Q: The target is an FHA domain-containing protein from unclassified Acidobacteriota: MTITITVTKGGPSSPLVYQLTQARTSIGRAGGGADIEIDDPQVSALHCAVGVTQDMVRLCDLDSANGTYLNGERVEAAELEHLTEFCLGSTWLVVTIVPKHFNVSENSI

The starting binder is a nanobody, numbered sequentially: DVQLQASGGGSVQAGGSLRLSCVASQNLDDDWIVGWYRQVPGSQRERVALIDYGKLYYAGSVEGRFTISRDNAKNSIYLQMNNLKPEDSAVYYCRAVEVFSYWGQGTQVTVSS

In silico complex, binder last:
């Protein structure tokens, strides 16, 4: 799987795009030392993490102060699918998942 | 599933030391985020210390007094607590996070003045 997290904050700012290269990628407030840093004061220094296995991408809140939100609901954890959106503070993130097992070069399909 | 067994709690006087241990039922490698949390009854759980790929995170209230460590060969997570204060009294829970999150049953720490 090729997994990308796109960080968007309201207004005209350019989105930031991160390709995940580790089994676990942490997300947190800028200056806190997480792998993906969010410029948002309502985000905890170590807010949540995205775990990746062979066939699963999963978000886990690390007991953040303000919570992690999926579809407007606070979650402790959630499986992420292609184009799933989640919110930390006032910042929106989108996960993109491209399975590497799609073989468009085979003589099927 | 991973089972986590926390131990090493007890009663000590202020200024004393304790070492908490947490043993996992399976191998934990560096891809796991591991840590310690604490909770006083009636209060929200507080994050005490975490390890994320060798990066160490501490609550400001314990920095310089507590040391988190891990021994992956023993599937164990440790918290060395020095210069303990009455406000450190709580139930301490270990946590391990891969794609799922697992919690230990807790171990009581009581610090008397």
């Amino acid at each position: 799987m090729t997994i990308t997290i796109t960080v968007t904050k309201g207004g005209p700012s350019s989105p930031l795009v991160y390709q995940l290269t580790q089994a676990r990628t942490s997300i947190g407030r800028a200056g806190g030392g997480a792998d993906i840093e969010i410029d948002d004061p309502q985000v905890s220094a170590l807010h949540c993490a995205v775990g990746v296995t062979q066939d699963m991408v999963r978000l886990c809140d690390l007991d953040s102060a303000n919570g992690t939100y999926l579809n407007g609901e606070r979650v402790e954890a959630a499986e992420l699918e292609h184009l799933t959106e989640f919110c930390l503070g006032s910042t929106w993130l989108v996960v993109t998942i491209v399975p590497k097992h799609f073989n468009v070069s085979e003589n099927s399909i | 599933d991973v089972q986590l067994q926390a131990s090493g709690g007890g009663s000590v006087q202020a200024g004393g030391s304790l070492r908490l241990s947490c043993v996992a039922s399976q191998n934990l490698d560096d891809d796991w985020i591991v840590g310690w949390y604490r909770q006083v009854p009636g209060s929200q759980r507080e994050r005490v210390a975490l390890i994320d790929y060798g990066k160490l995170y501490y609550a400001g209230s314990v920095e310089g007094r507590f040391t988190i460590s891990r021994d992956n060969a023993k599937n164990s997570i440790y918290l060395q607590m020095n210069n303990l204060k009455p406000e450190d009294s709580a139930v301490y829970y270990c946590r391990a996070v891969e794609v799922f999150s697992y919690w230990g049953q807790g171990t009581q720490v009581t610090v008397s003045s």

A: All structures here are computed, and any gain, loss or tie in binding is calculated rather than measured.

Q: How would binding shift if the binder took on L to I at position 50 and F to S at position 100?

A: It would likely weaken sharply, and no reliable pose emerges. In the template, our best design so far, L50 rests against target L46, and F100 against target M56 and R58. Small, polar serine probably cannot replace that ring, though either substitution could be responsible.

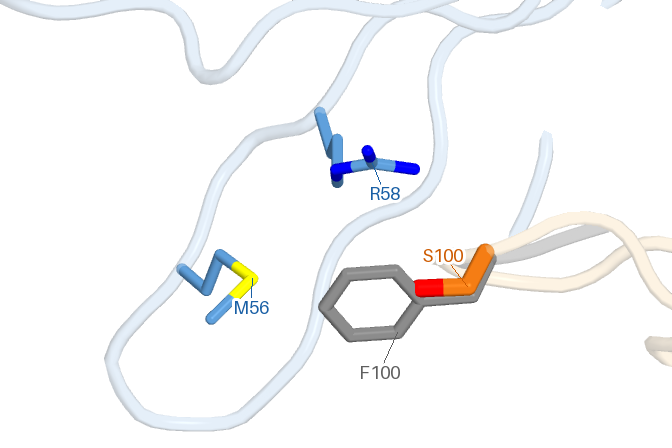
F to S at position 100, overlaid on the template pose near target M56 and R58, with the old side chain gray, the new orange and the target blue. These views use one predicted model apiece and draw its polar contacts as dashes; the description keeps to bonds found in a majority of the models.

Q: After D to W at position 31, L to F at position 50 and K to D at position 55, does the binder attach better?

A: No, it is predicted to attach far less well, with no trustworthy pose. Template K55 forms a salt bridge with target D35, so aspartate could turn attraction into repulsion. Phenylalanine might also crowd target L46.

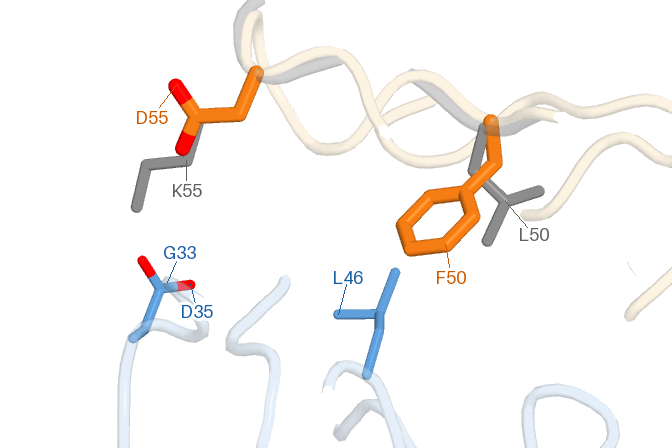
K to D at position 55 and L to F at position 50, overlaid on the template pose near target G33, D35 and L46.

Q: Is binding better after Y to D at position 53 and V to L at position 97, or not?

A: Not better; it is predicted to be about unchanged, so the template stays. Binder position 53 gives up packing against target Q22 and R24 and brings a negative charge near target D35. L97 keeps valine's contacts with target C60 and L62, and new packing elsewhere may offset the cost.

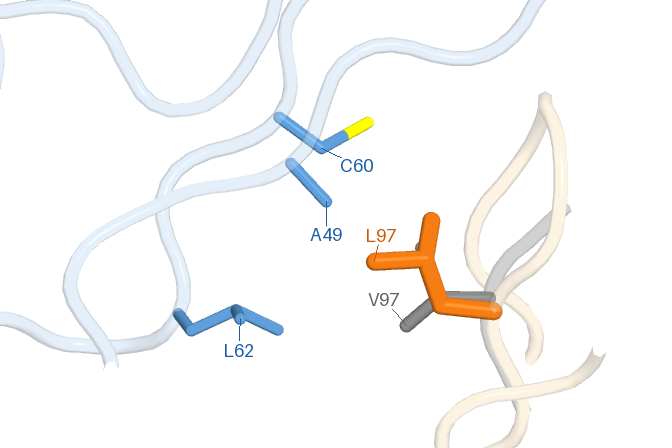
V to L at position 97, beside target A49, C60 and L62.

Q: Would the mutant with D to K at position 52 and V to E at position 97 bind better or worse than the template?

A: Far worse, by prediction, and its placement is uncertain. Template D52 hydrogen-bonds to target S26, which a long lysine may not manage. Glutamate would put a charge against the target's nonpolar C60 and L62.

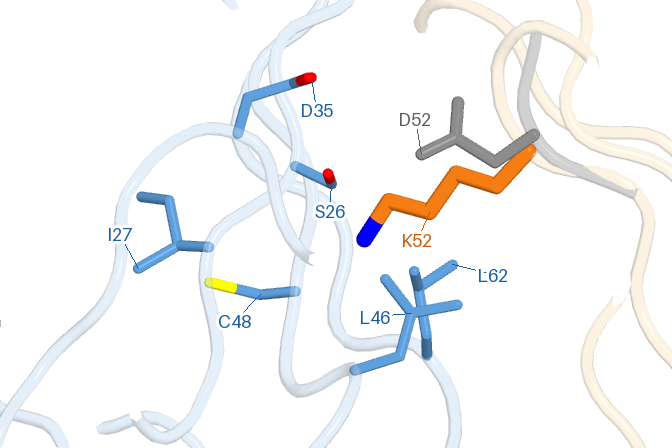
D to K at position 52, overlaid on the template pose near target S26, D35 and L46.

Q: Is V to M at position 97 with S to G at position 101 an upgrade?

A: No, a large predicted downgrade, without a dependable pose. Template S101 only grazes target C60, and methionine is hydrophobic like the tolerated leucine, so contacts explain little. Glycine might loosen the binder's CDR3 loop.

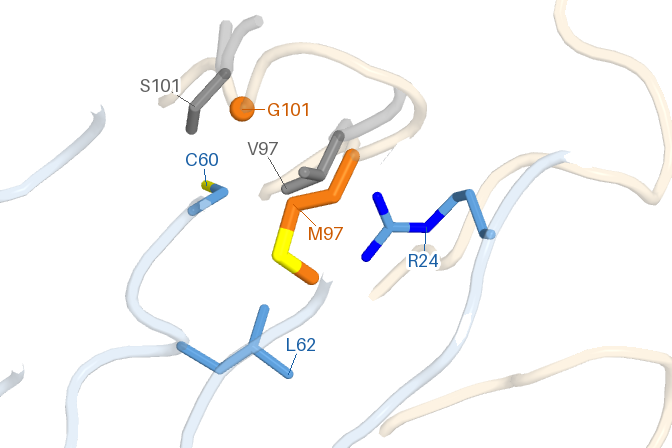
V to M at position 97 and S to G at position 101, near target R24, C60 and L62.

Q: How would binding shift with L to I at position 50 and Y to F at position 53?

A: It would probably weaken greatly, and the pose is unresolved. Phenylalanine keeps the ring that lay against target Q22 and R24. Suspicion falls on isoleucine's branched shape beside target L46, as it also appeared in an earlier loss, but it is never tested alone.

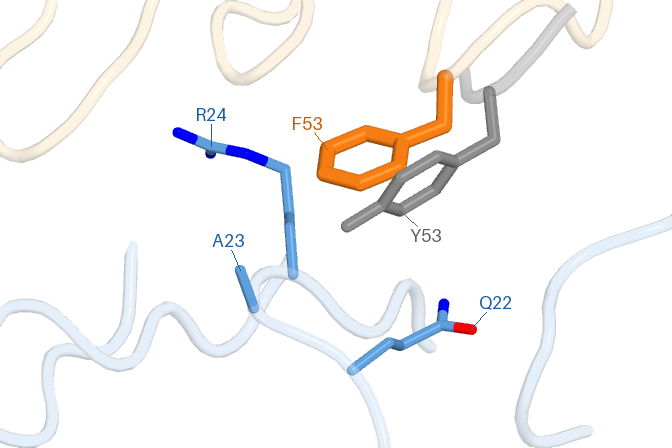
Y to F at position 53, near target Q22, A23 and R24.

Q: Does the binder attach better after Y to Q at position 57 and R to L at position 95?

A: No, much less well in the prediction, with no credible pose. Template Y57 hydrogen-bonds to the backbone of target G33 and leans on L46, while template R95 hydrogen-bonds to the backbone of target D61. Glutamine lacks the ring, and leucine's side chain cannot donate a hydrogen bond.

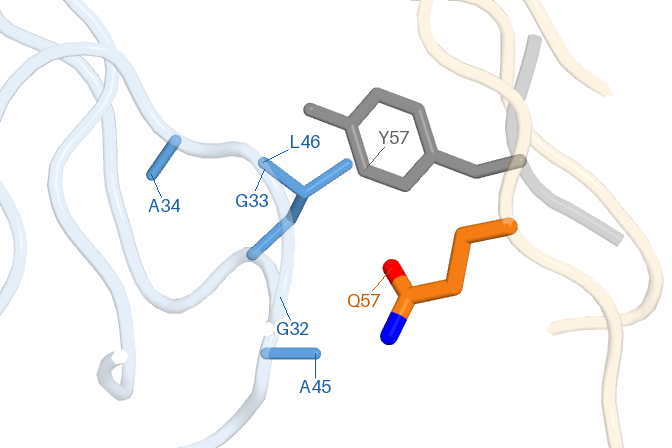
Y to Q at position 57, near target G33, A45 and L46.

Q: Is binding better after D to W at position 31 and Y to R at position 53?

A: Better, yes, as predicted, and this becomes the template. R53 trades tyrosine's packing for a salt bridge with target D35, which may outweigh its nearness to the positive target R24. W31 packs against target Q22 instead of A23 and keeps the backbone hydrogen bond to R24. Binder Y57 loses its bond to target G33 but gains contact with A45.

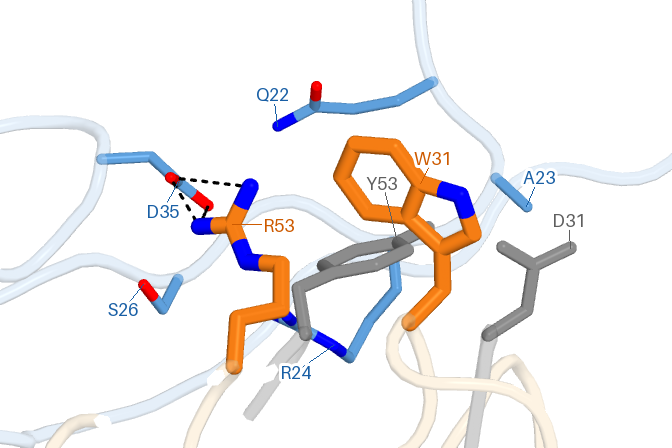
Y to R at position 53 and D to W at position 31, near target Q22, R24 and D35.

Q: Would D to S at position 29, V to I at position 34 and E to L at position 98 bind better or worse?

A: Better than the template, by prediction, and all are carried forward. Binder positions 29 and 34 make no lasting target contact before or after. E98 only brushed target R24 and G51, whereas L98 packs against R24. That is the likeliest source of the gain, since arginine's stem offers nonpolar surface.

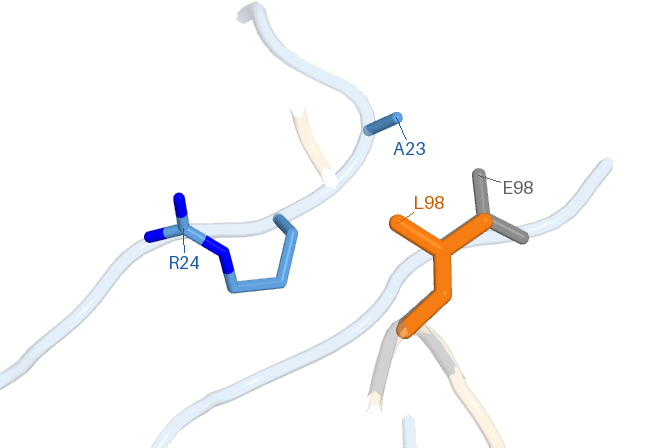
E to L at position 98, beside target A23 and R24.

Q: Is W to D at position 31, I to V at position 34 and G to D at position 54 an upgrade?

A: Yes, a predicted upgrade, and the new template. Restored D31 loses the packing on target Q22 but retains the backbone bond to R24, so tryptophan seems dispensable. Binder positions 34 and 54 have no stable target contact. The benefit may be indirect: binder D52 now touches target L46, and binder R53 hydrogen-bonds to the backbone of target R24.

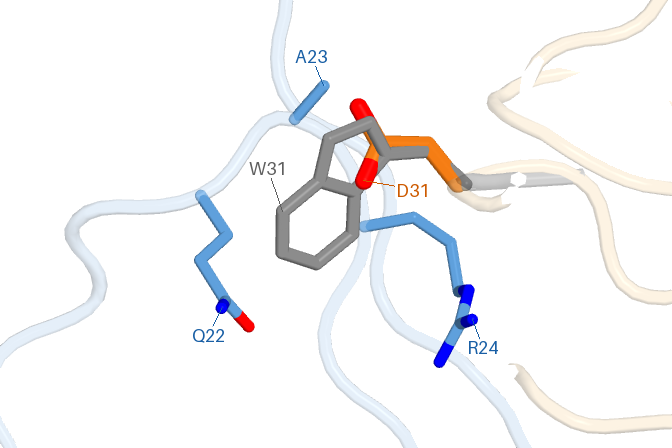
W to D at position 31, near target Q22, A23 and R24.

Q: How would binding shift with D to Q at position 30, R to G at position 95 and S to N at position 101?

A: It would likely weaken. Binder positions 30 and 101 remain marginal contacts. Glycine is the probable cause, because it loses R95's backbone bond to target D61, its packing on L62 and its salt bridge with D63.

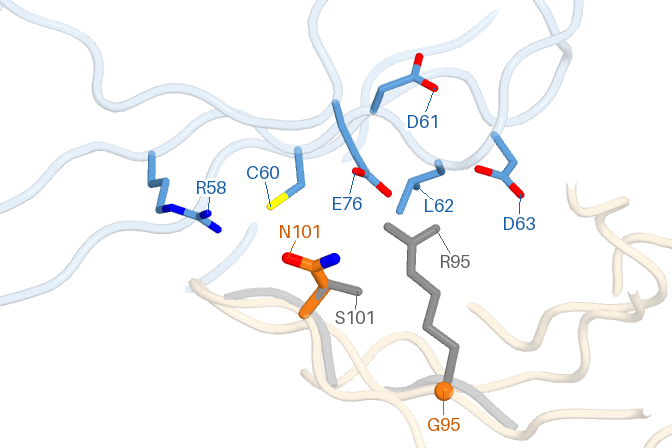
R to G at position 95 and S to N at position 101, near target C60, D61, L62 and D63.

Q: Does the binder attach better after R to L at position 53, Y to D at position 57 and V to D at position 99?

A: No, it is expected to attach far less well, and no convincing pose appears. Leucine cannot bridge to target D35. The aspartates put charges where template Y57 covered target G32, A45 and L46, and template V99 nestled against target G51, T53 and R58. Any of these could hurt.

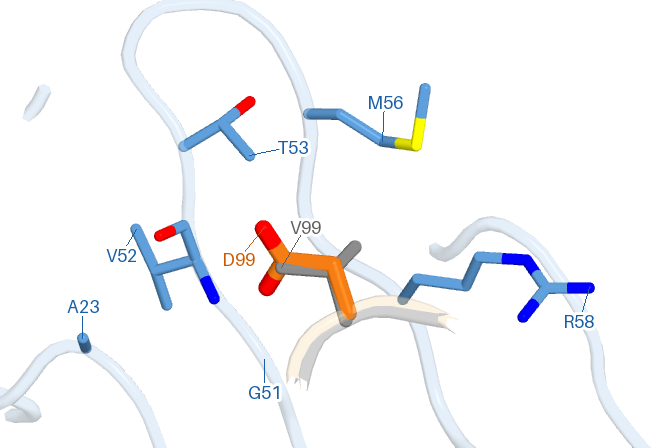
V to D at position 99, overlaid on the template pose near target G51, T53 and R58.

Q: Is binding better after R to Y at position 95, L to A at position 98 and V to Q at position 99?

A: No, it is predicted to be much worse. Y95 still touches target L62 but loses the polar links to D61 and D63. A98 hardly reaches target R24, and Q99 keeps its backbone bond to target R58 but stops packing against it. Binder R45 also loses its salt bridge with target D63.

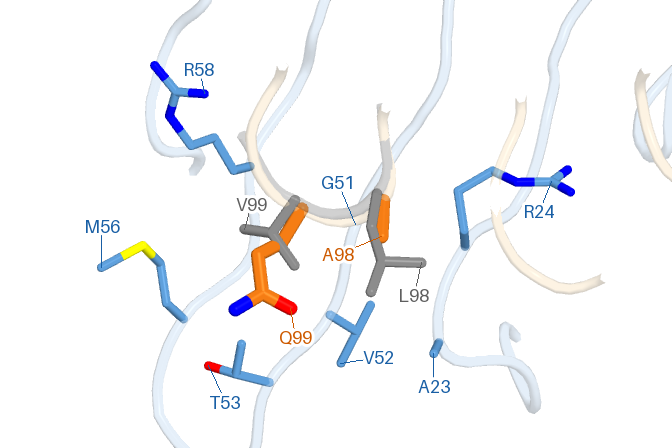
V to Q at position 99 and L to A at position 98, near target R24, G51, T53 and R58.

Q: Would D to E at position 30 with L to F at position 98 bind better or worse?

A: Neither; the prediction is about the same, and the template stays. E30 skims target R24 as aspartate did. F98 keeps leucine's packing on R24 and adds target A23, suggesting leucine is already large enough.

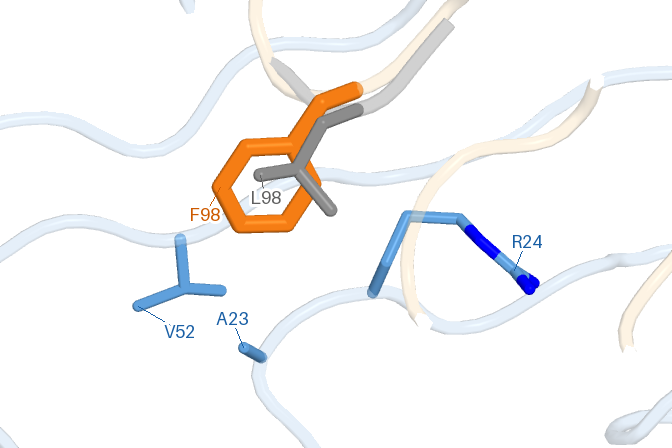
L to F at position 98, near target A23, R24 and V52.

Q: Is L to V at position 50, R to I at position 95 and F to D at position 100 an upgrade?

A: No, a steep predicted downgrade. V50 still meets target L46, but I95 loses arginine's contacts. D100 gains a salt bridge with target R58 while giving up the ring's packing on M56 and R58. Binder V99's backbone bond to R58 and binder R45's bridge to target D63 also disappear, so the new charge pair apparently cannot compensate.

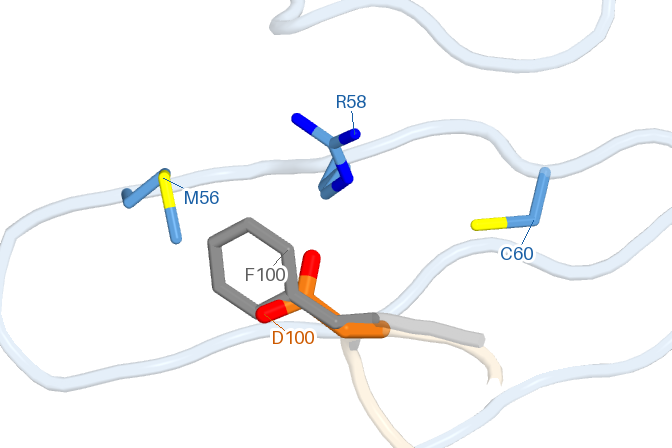
F to D at position 100, near target M56, R58 and C60.

Q: How would binding shift with D to Y at position 52, R to Y at position 53 and K to R at position 55?

A: It would probably weaken greatly. Y52 packs broadly and hydrogen-bonds to target R24 and D35, and R55 adds a backbone bond to target G33. But D52's salt bridge with target R24 and R53's with target D35 are gone, and Y53 makes no lasting contact. Those charge pairs seem to matter more than added bulk.

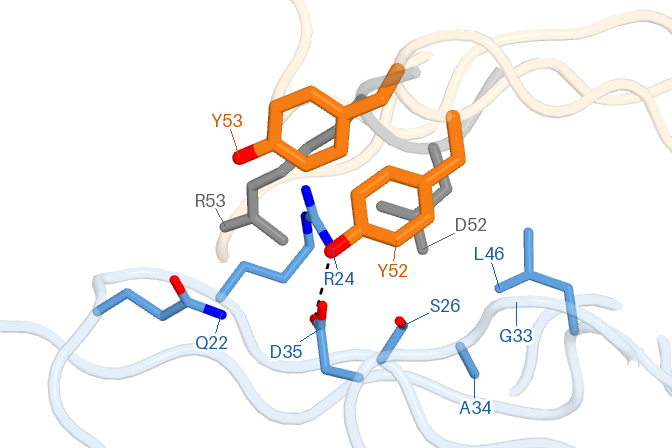
D to Y at position 52 and R to Y at position 53, near target R24, S26, D35 and L46.

Q: Does the binder attach better after D to S at position 52, R to V at position 53 and V to I at position 99?

A: No, it is predicted to attach less well. I99 preserves valine's contacts and adds target V52. However, S52 retains only packing on target L46, and V53 scarcely reaches target R24. Losing their salt bridges and hydrogen bonds probably explains the decline.

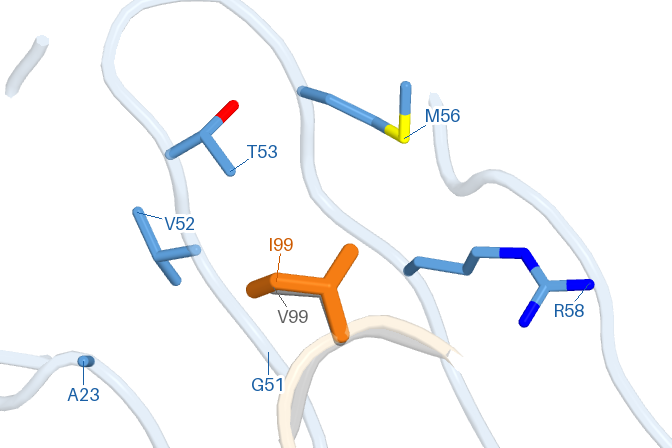
V to I at position 99, near target G51, V52, T53 and R58.

Q: Which design is best overall?

A: The current template, predicted to bind far better than the start, with a confidently modelled interface. It carries D to S at position 29, Y to R at position 53, G to D at position 54 and E to L at position 98: DVQLQASGGGSVQAGGSLRLSCVASQNLSDDWIVGWYRQVPGSQRERVALIDRDKLYYAGSVEGRFTISRDNAKNSIYLQMNNLKPEDSAVYYCRAVLVFSYWGQGTQVTVSS

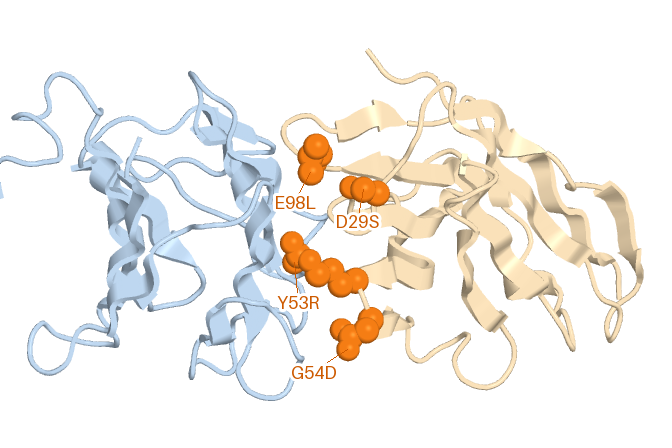
The final complex, target pale blue and binder pale orange, with side chains that differ from the start as orange spheres.

Q: What does this target want from a binder?

A: The predictions favor complementary charges alongside hydrophobic packing, though substitutions came in groups, so individual roles are inferred. In CDR2, binder D52 pairs with target R24 and binder R53 with target D35. Binder R95 and framework R45 engage target D63, while framework R47 hydrogen-bonds to the target backbone at L46 and L62.

For packing, they favor binder L50 and Y57 against target L46, valine or leucine at 97 against target C60 and L62, and leucine or phenylalanine at 98 against target R24. They also favor a small hydrophobic residue at 99 by target G51 and T53, and F100 against target M56 and R58.

They disfavor replacing R95, breaking the charge pairs at 52 and 53, and putting charged or small polar side chains at the packing positions.